# Shaping a nanobody against a Vibrio monooxygenase

The target is an antibiotic biosynthesis monooxygenase from Vibrio, possibly just one domain of the protein.

Target sequence: MSNVYLLAEIEAKPGLSESLYTLLTTLVTESRKEEGCITYELLQDIEKEELFIMREEWKSEQALTEHQQTPHFQYFVTTAQELNLLDKLDVKSFKIVA

The site combines helical surface with neighboring strands, and the binder is a nanobody of 123 residues.

Starting sequence: QVQLVESGGGLVQAGGSLRLSCTASGRTYVLQAMAWFRQAPGKERDRVSAIQTLFGSTWYHDSVKGRFTISRDNAKNTVYLQMNSLKPEDTAVYYCAAKRSYSFDDDEEYKYWGQGTQVTVSS

Structure prediction before any mutation:
């Protein structure tokens, strides 16, 4: 059985870091309620306020698929697009090695 | 691992149509953009069209605008390229590619590639 570990690099356009922060904290709150969610943690770079990392751990790939179908995830997608919030979105998958 | 498998290539007369398919498998949840590239013999590989897997926005090279349409079936992890009004200069090997960032450009970021499918457009 393999948990899924993700780091999503999410960068706001200049001047939009507070808007993205607000949207992402709502996403954190709702995502943590999901049965398949082990970790959902938002980090912000201490020198570049536009740069965020979402550190995620899911019980399975199925749990992650279900997460991406939730109303709160869809709200994030729709709102980020409508408000043109993002400069960058990059998603990487990892395994724990230590 | 992410694997991409293309299908739908072939021989067609000028003015004809083909539909290419690309199905992604494996850890597809990291993919934020998918694209079609093409390479004719002796030429550089060029991006033809791209689509954001999550946001659905599309991009087209000027040489194919109005003739080609990219689309995605998220449930099947499949991207399509509908190619209409084909011209001999569209002859190339077409490659499906994908990357973990959602921008269309930065071609070096496309790290996942299919093996390609030949499209030949005869006069």

Numbering runs sequentially along each chain rather than following an antibody scheme. All structures and binding effects here are computed, and none has been tested by experiment.

At the start, binder Y29, V30 and Q32 in CDR1 lie across the target's strands, with Y29 also reaching target E61 and L64. Binder L54 and F55 in CDR2 meet the helix bearing target F73, V77 and Q81. Binder residues 100 to 102 in CDR3 run alongside target residues 86 to 92. Every edit is to the binder, and each mutant is made from and compared with the incumbent, the best design so far.

## CDR1 and the strand edge

Q: What happens when R27N and Y29S in CDR1 are combined with Y110F in CDR3?

A: The mutant ranks far worse, with no reliable pose, and the starting design stays. Y29 had rested against target V4, L6, E61, L64 and S93, hydrogen bonding to S93, while R27 only grazed the target and Y110 had no stable contact. Losing the large ring is a plausible cause, but the edits are not separated.

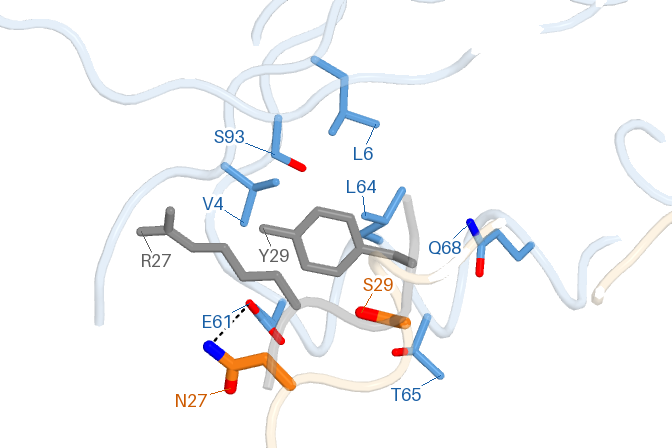
Y29S and R27N near target V4, L6, E61, L64 and S93, with old side chains gray, new ones orange and target residues blue. Here and below, any dashes link polar atoms that lie close in one sampled model; only those that persist from model to model count as bonds in the text.

Q: How does R27N fare with S57T in CDR2 and R100T in CDR3?

A: Predicted affinity is higher, and this mutant becomes the incumbent. R100 had placed its positive charge near target K92. Threonine removes that charge, keeps the backbone hydrogen bond with target V91 and adds a hydrogen bond to target D90. T57 hydrogen bonds to target Q81, which serine only brushed, while N27 just skims target E61. Less repulsion and the new bonds may both contribute.

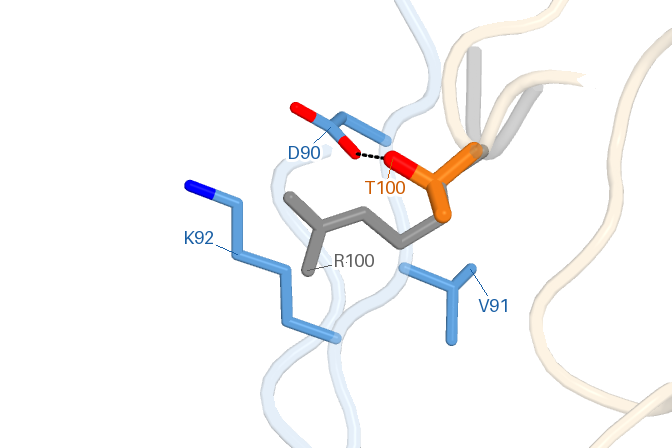
R100T beside target D90, V91 and K92.

Q: What does Y102H do on its own in CDR3?

A: The modelled interface improves, and H102 is carried forward. Histidine gives up tyrosine's packing and hydrogen bond at target L86, but still lies against target K88 and L89. It preserves the backbone pairing with L89 and adds another hydrogen bond to that backbone, which may account for the gain.

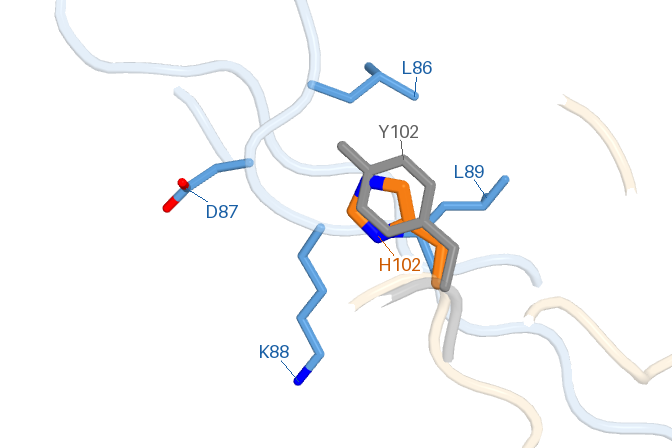
Y102H next to target L86, D87, K88 and L89.

Q: What follows from Y29R, Q32D and H102R together?

A: Predicted binding is far worse, no dependable pose emerges, and the incumbent stands. Y29 had covered a partly hydrophobic patch, Q32 had lain against target L89 and V91, and H102 against target K88 and L89. Charges near nonpolar surfaces are costly, and arginine near K88 could be repelled, so any of the edits may be responsible.

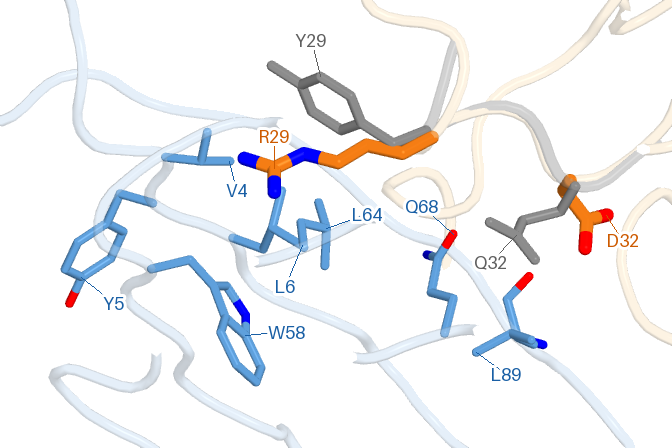
Y29R and Q32D, overlaid on the incumbent's pose, near target V4, L6, L64 and L89.

## Across the three loops

Q: How do N27G and V30S in CDR1 combine with F55L in CDR2?

A: The combination is computed to be strongly unfavorable, lacks a trustworthy pose and is dropped. N27 had little contact, but V30 sat against target V91, K92 and S93, and F55 against target V77, Q81, L86 and L89. Shrinking both side chains probably leaves nonpolar surface uncovered, though this mutant cannot apportion the loss.

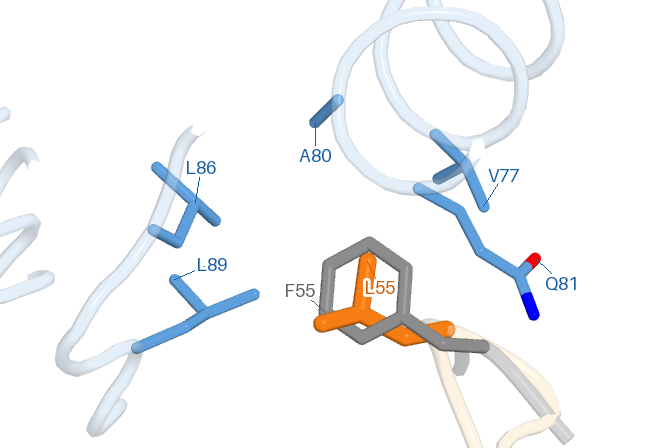
F55L among target V77, A80, Q81, L86 and L89.

Q: What is the effect of V30F, T100P and H102N?

A: The modelled interface deteriorates sharply, leaving no credible pose, so the incumbent remains. Proline has neither the hydroxyl that T100 offers target D90 nor a backbone NH, so it could disrupt pairing with target V91. Phenylalanine might also crowd the place of V30, and asparagine removes the ring beside target K88 and L89.

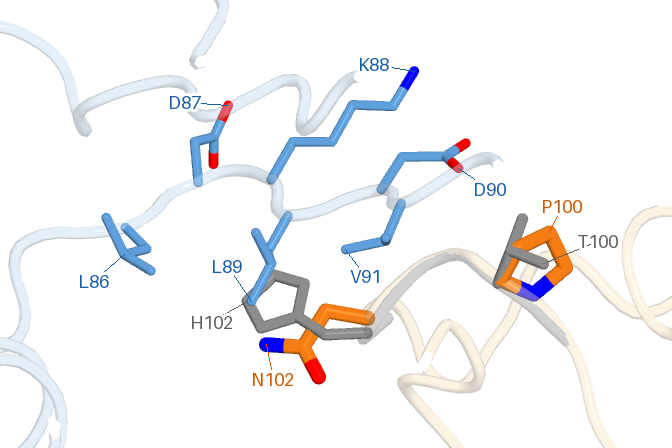
H102N and T100P, overlaid on the incumbent's pose, along target K88, L89, D90 and V91.

Q: Where do T57V, T100S and S101R leave the design?

A: It is predicted to bind worse, and the edits are discarded. Valine has no hydroxyl and loses the hydrogen bond to target Q81, while S100 preserves threonine's bonds to target D90 and V91. R101 keeps serine's contact with D90 and adds a salt bridge, but it also approaches the positive target K88, which may cancel the benefit.

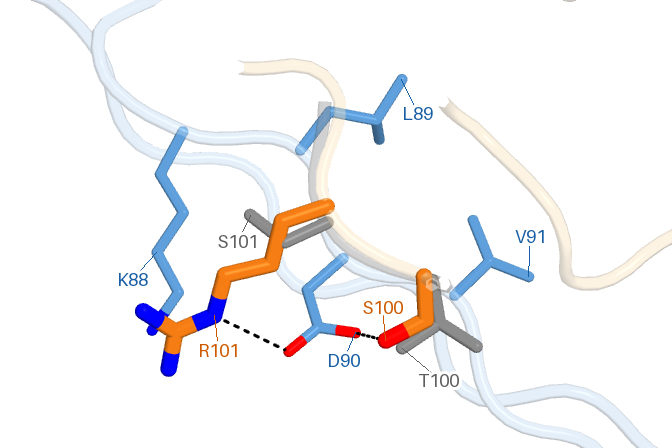
T100S and S101R facing target K88, L89, D90 and V91.

## CDR1 and the helix at target E61

Q: What does Y29S do as a single edit?

A: Predicted affinity is lower, so tyrosine stays. Serine still touches target L64 and hydrogen bonds to target E61 and, through backbone, Q68, but it loses target V4, L6 and S93. Elsewhere, binder V30 leaves target K92, T57 loses its bond to target Q81, and H102 loses its extra bond to target L89. In this setting, the new polar contacts apparently do not cover those losses.

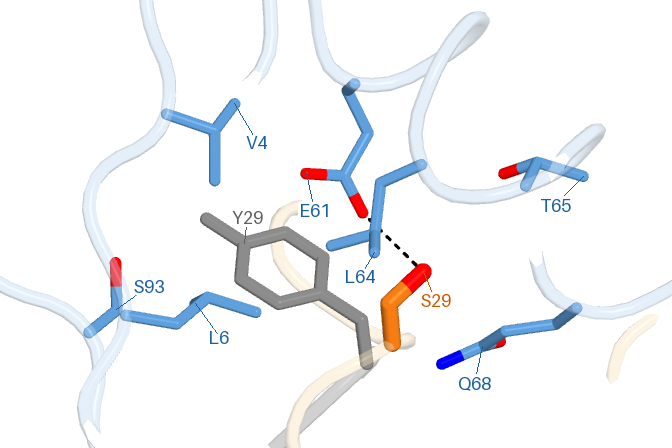
Y29S amid target V4, L6, E61, L64, Q68 and S93.

Q: And what about Y29N?

A: This mutant also ranks worse and is set aside. Asparagine hydrogen bonds to target E61 and rests against target L64 and Q68, again giving up V4, L6 and S93, while binder V30 loses target K92. With the rest of this incumbent unchanged, a small polar residue seems to engage the helix at the expense of the strands.

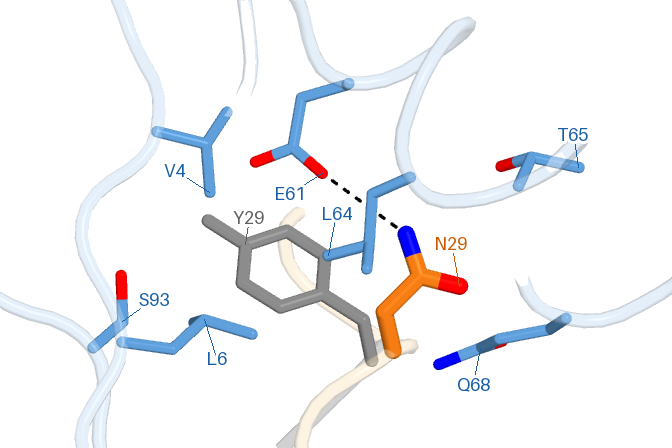
Y29N amid target V4, L6, E61, L64, Q68 and S93.

## CDR2 and neighboring contacts

Q: What comes of Q32G, L54Y and F55L?

A: The mutant is predicted to bind far worse, finds no convincing pose and is not kept. Glycine removes the side chain that met target L89 and V91. Tyrosine adds bulk where L54 lay against target F73 and V77, and leucine replaces the adjacent F55 ring. Lost packing and crowding are both possible.

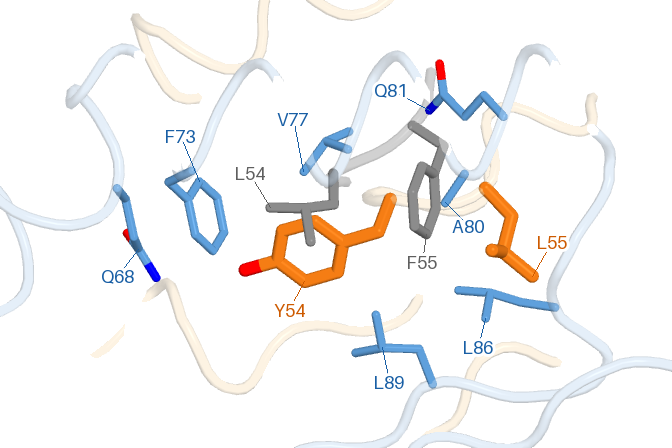
F55L and L54Y by target F73, V77, Q81, L86 and L89.

Q: How does the design respond to F55Y, T100H and S101R?

A: The modelled interface deteriorates greatly, and the incumbent holds. Y55 keeps phenylalanine's contacts with target V77, Q81 and L86 but loses L89. H100 only skims the strand, without threonine's bonds to target D90 and V91, and binder V30 also loses V91. R101 again forms a salt bridge to D90 while sitting near target K88. The broken strand pairing is a likely contributor.

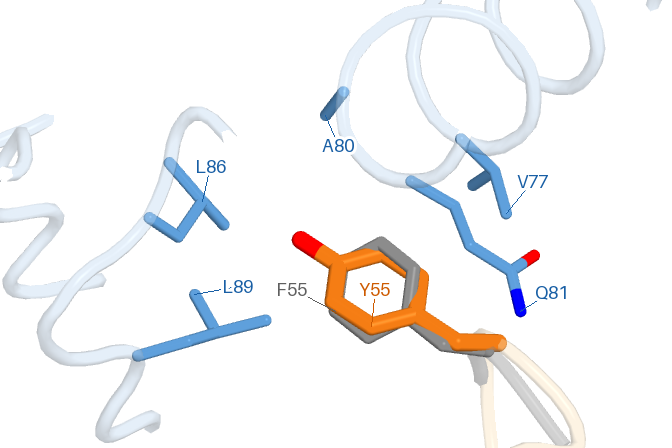
F55Y among target V77, A80, Q81, L86 and L89.

## Both ends of the target strand

Q: What happens when Y29S accompanies V30H and H102F?

A: The combination is computed to be favorable and becomes the incumbent. S29 trades tyrosine's strand contacts for hydrogen bonds to target E61 and T65, plus backbone hydrogen bonds involving E61 and Q68, and still touches L64. Binder N27 now rests against E61, and T28 makes a backbone hydrogen bond to it. H30 retains valine's contacts with target V91, K92 and S93.

F102 loses histidine's extra hydrogen bond but keeps the backbone pairing with target L89 and spreads across L86, D87, K88 and L89. Binder T100 gains packing against V91, while T57 loses its bond to target Q81. Since Y29S alone ranks worse, its value appears to depend on its partners, or they outweigh its cost.

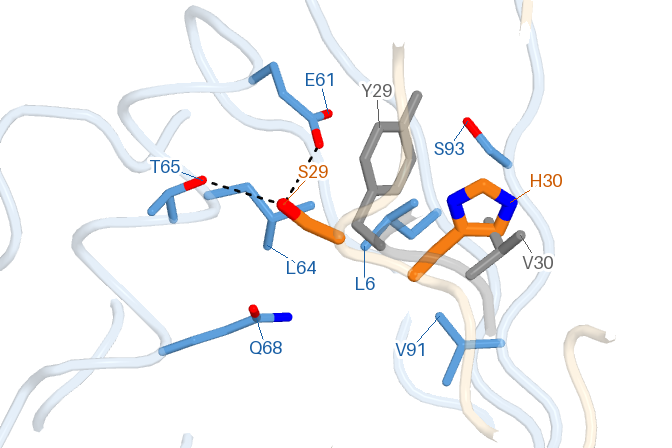
Y29S and V30H near target E61, L64, T65, Q68, V91 and S93.

Q: What results from H30K, L54F and F102K?

A: Predicted affinity is far lower, with no reliable pose, and none of the edits is retained. The lysines replace rings that touched target K92 and K88, respectively, so repulsion is plausible at both ends of the strand. Phenylalanine may also be too large where L54 met target F73.

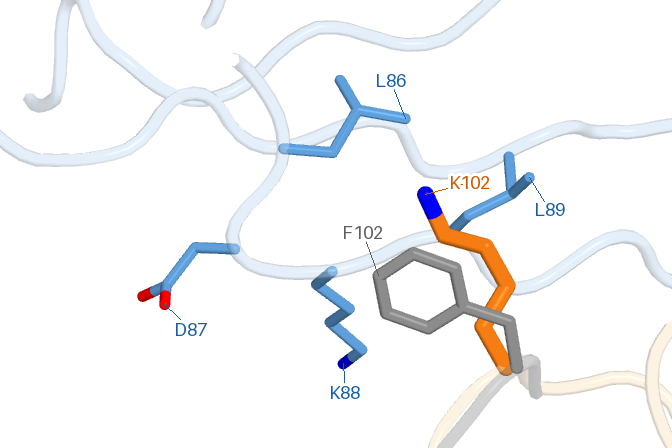
F102K, overlaid on the incumbent's pose, beside target L86, D87, K88 and L89.

Q: How do the CDR3 edits T100Y, F102Y and K111E fare?

A: They rank far worse, yield no dependable pose and are dropped. K111 had no lasting target contact, and tyrosine at 102 was accommodated in the starting design. Suspicion therefore falls on Y100, a bulky ring replacing the compact threonine at target D90 and V91, although it is not tested alone.

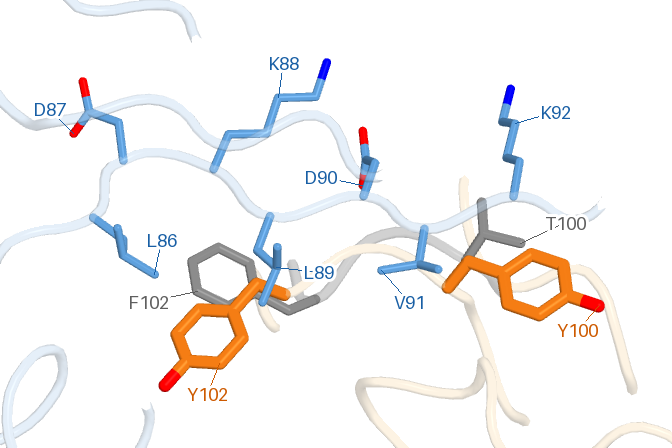
F102Y and T100Y along target residues L86 to K92.

## Side chains in CDR1 and CDR2

Q: What does N27Y do by itself?

A: The mutant is predicted to bind worse, so N27 stays. Tyrosine lies against target E61 as asparagine did, but binder T28 loses its backbone bond to E61 and H30 loses target K92. The larger side chain may shift the loop without gaining a new partner.

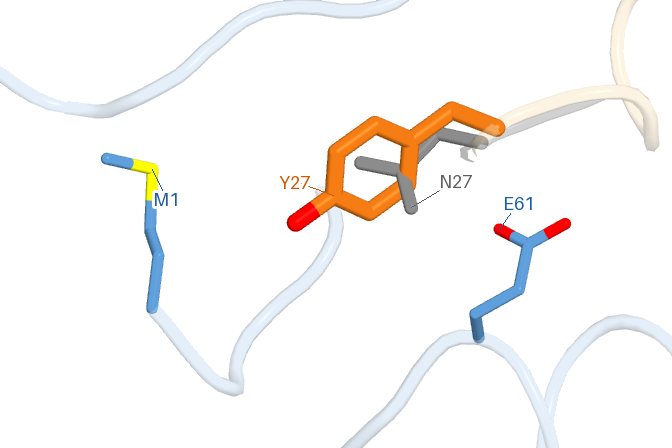
N27Y near target M1 and E61.

Q: What does F55L do by itself?

A: The edit is computed to be strongly unfavorable, no credible pose remains, and F55 is kept. Phenylalanine had spanned target V77, Q81, L86 and L89, with a backbone hydrogen bond to Q81. Leucine is also hydrophobic, so the ring's size and shape probably matter. This edit may explain much of the loss in the earlier mutants containing it.

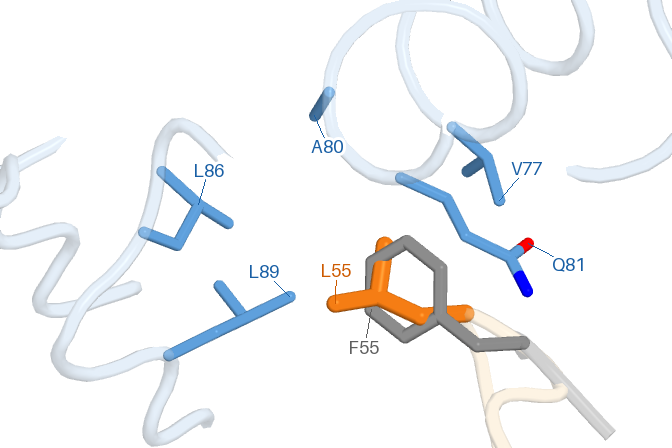
F55L among target V77, A80, Q81, L86 and L89.

Q: What is the result of N27R, H30T and E109S?

A: Predicted affinity is lower, and the incumbent is unchanged. R27 exchanges contact with target E61 for a hydrogen bond to target S93. T30 keeps target V91 and gains L6 but leaves K92 and S93, while position 109 has no stable contact before or after. As with N27Y, binder T28 loses its bond to E61, and T100 also loses packing against V91, suggesting a wider rearrangement.

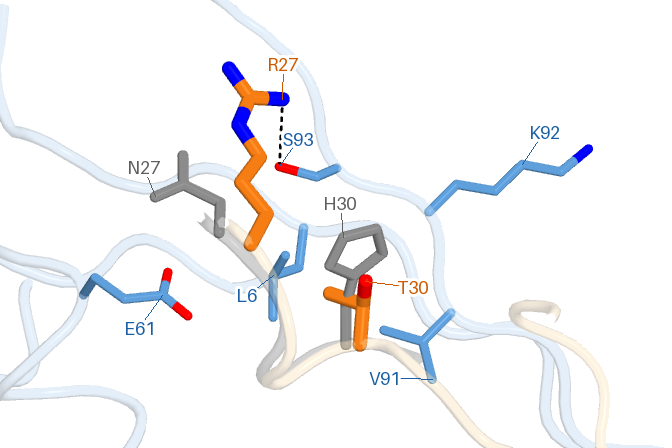
H30T and N27R near target L6, E61, V91, K92 and S93.

## What the target wants

The best design overall is the mutant that introduces Y29S, V30H and H102F. It ranks far better than the start and has a confidently predicted interface. Relative to the start, it carries R27N, Y29S, V30H, S57T, R100T and Y102F.

Final sequence: QVQLVESGGGLVQAGGSLRLSCTASGNTSHLQAMAWFRQAPGKERDRVSAIQTLFGTTWYHDSVKGRFTISRDNAKNTVYLQMNSLKPEDTAVYYCAAKTSFSFDDDEEYKYWGQGTQVTVSS

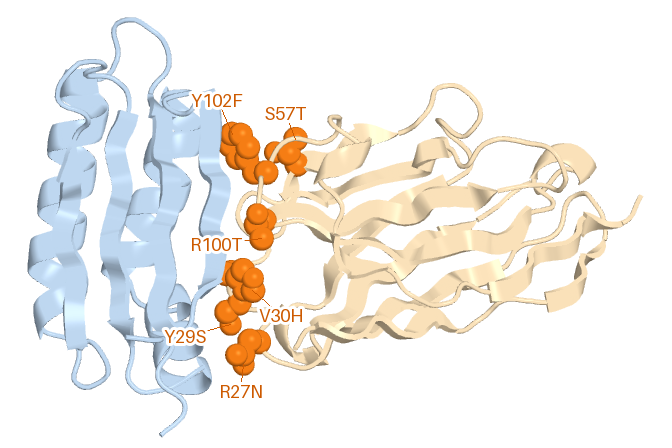
The final complex, with the target pale blue, the binder pale orange and side chains that differ from the start shown as orange spheres.

The predictions favor phenylalanine at binder position 55, spanning target V77, Q81, L86 and L89. They also favor CDR3 backbone pairing with target L89 and V91, supported by a compact hydroxyl residue at 100 facing target D90 and a ring at 102. Binder L54, Q32 and S101 supply further packing, though none is varied alone.

In CDR1, they favor asparagine at 27 beside target E61, with valine or histidine at 30 against target V91 to S93. Position 29 depends on context: tyrosine beats serine and asparagine in single edits, yet serine bonded to the helix belongs to the best design alongside H30 and F102.

The clearest edits to avoid are leucine at 55 and tyrosine at 27. Combined edits also argue, less directly, against proline or bulky rings at 100 and against positive charges near target K88 and K92, even when a salt bridge to D90 is available.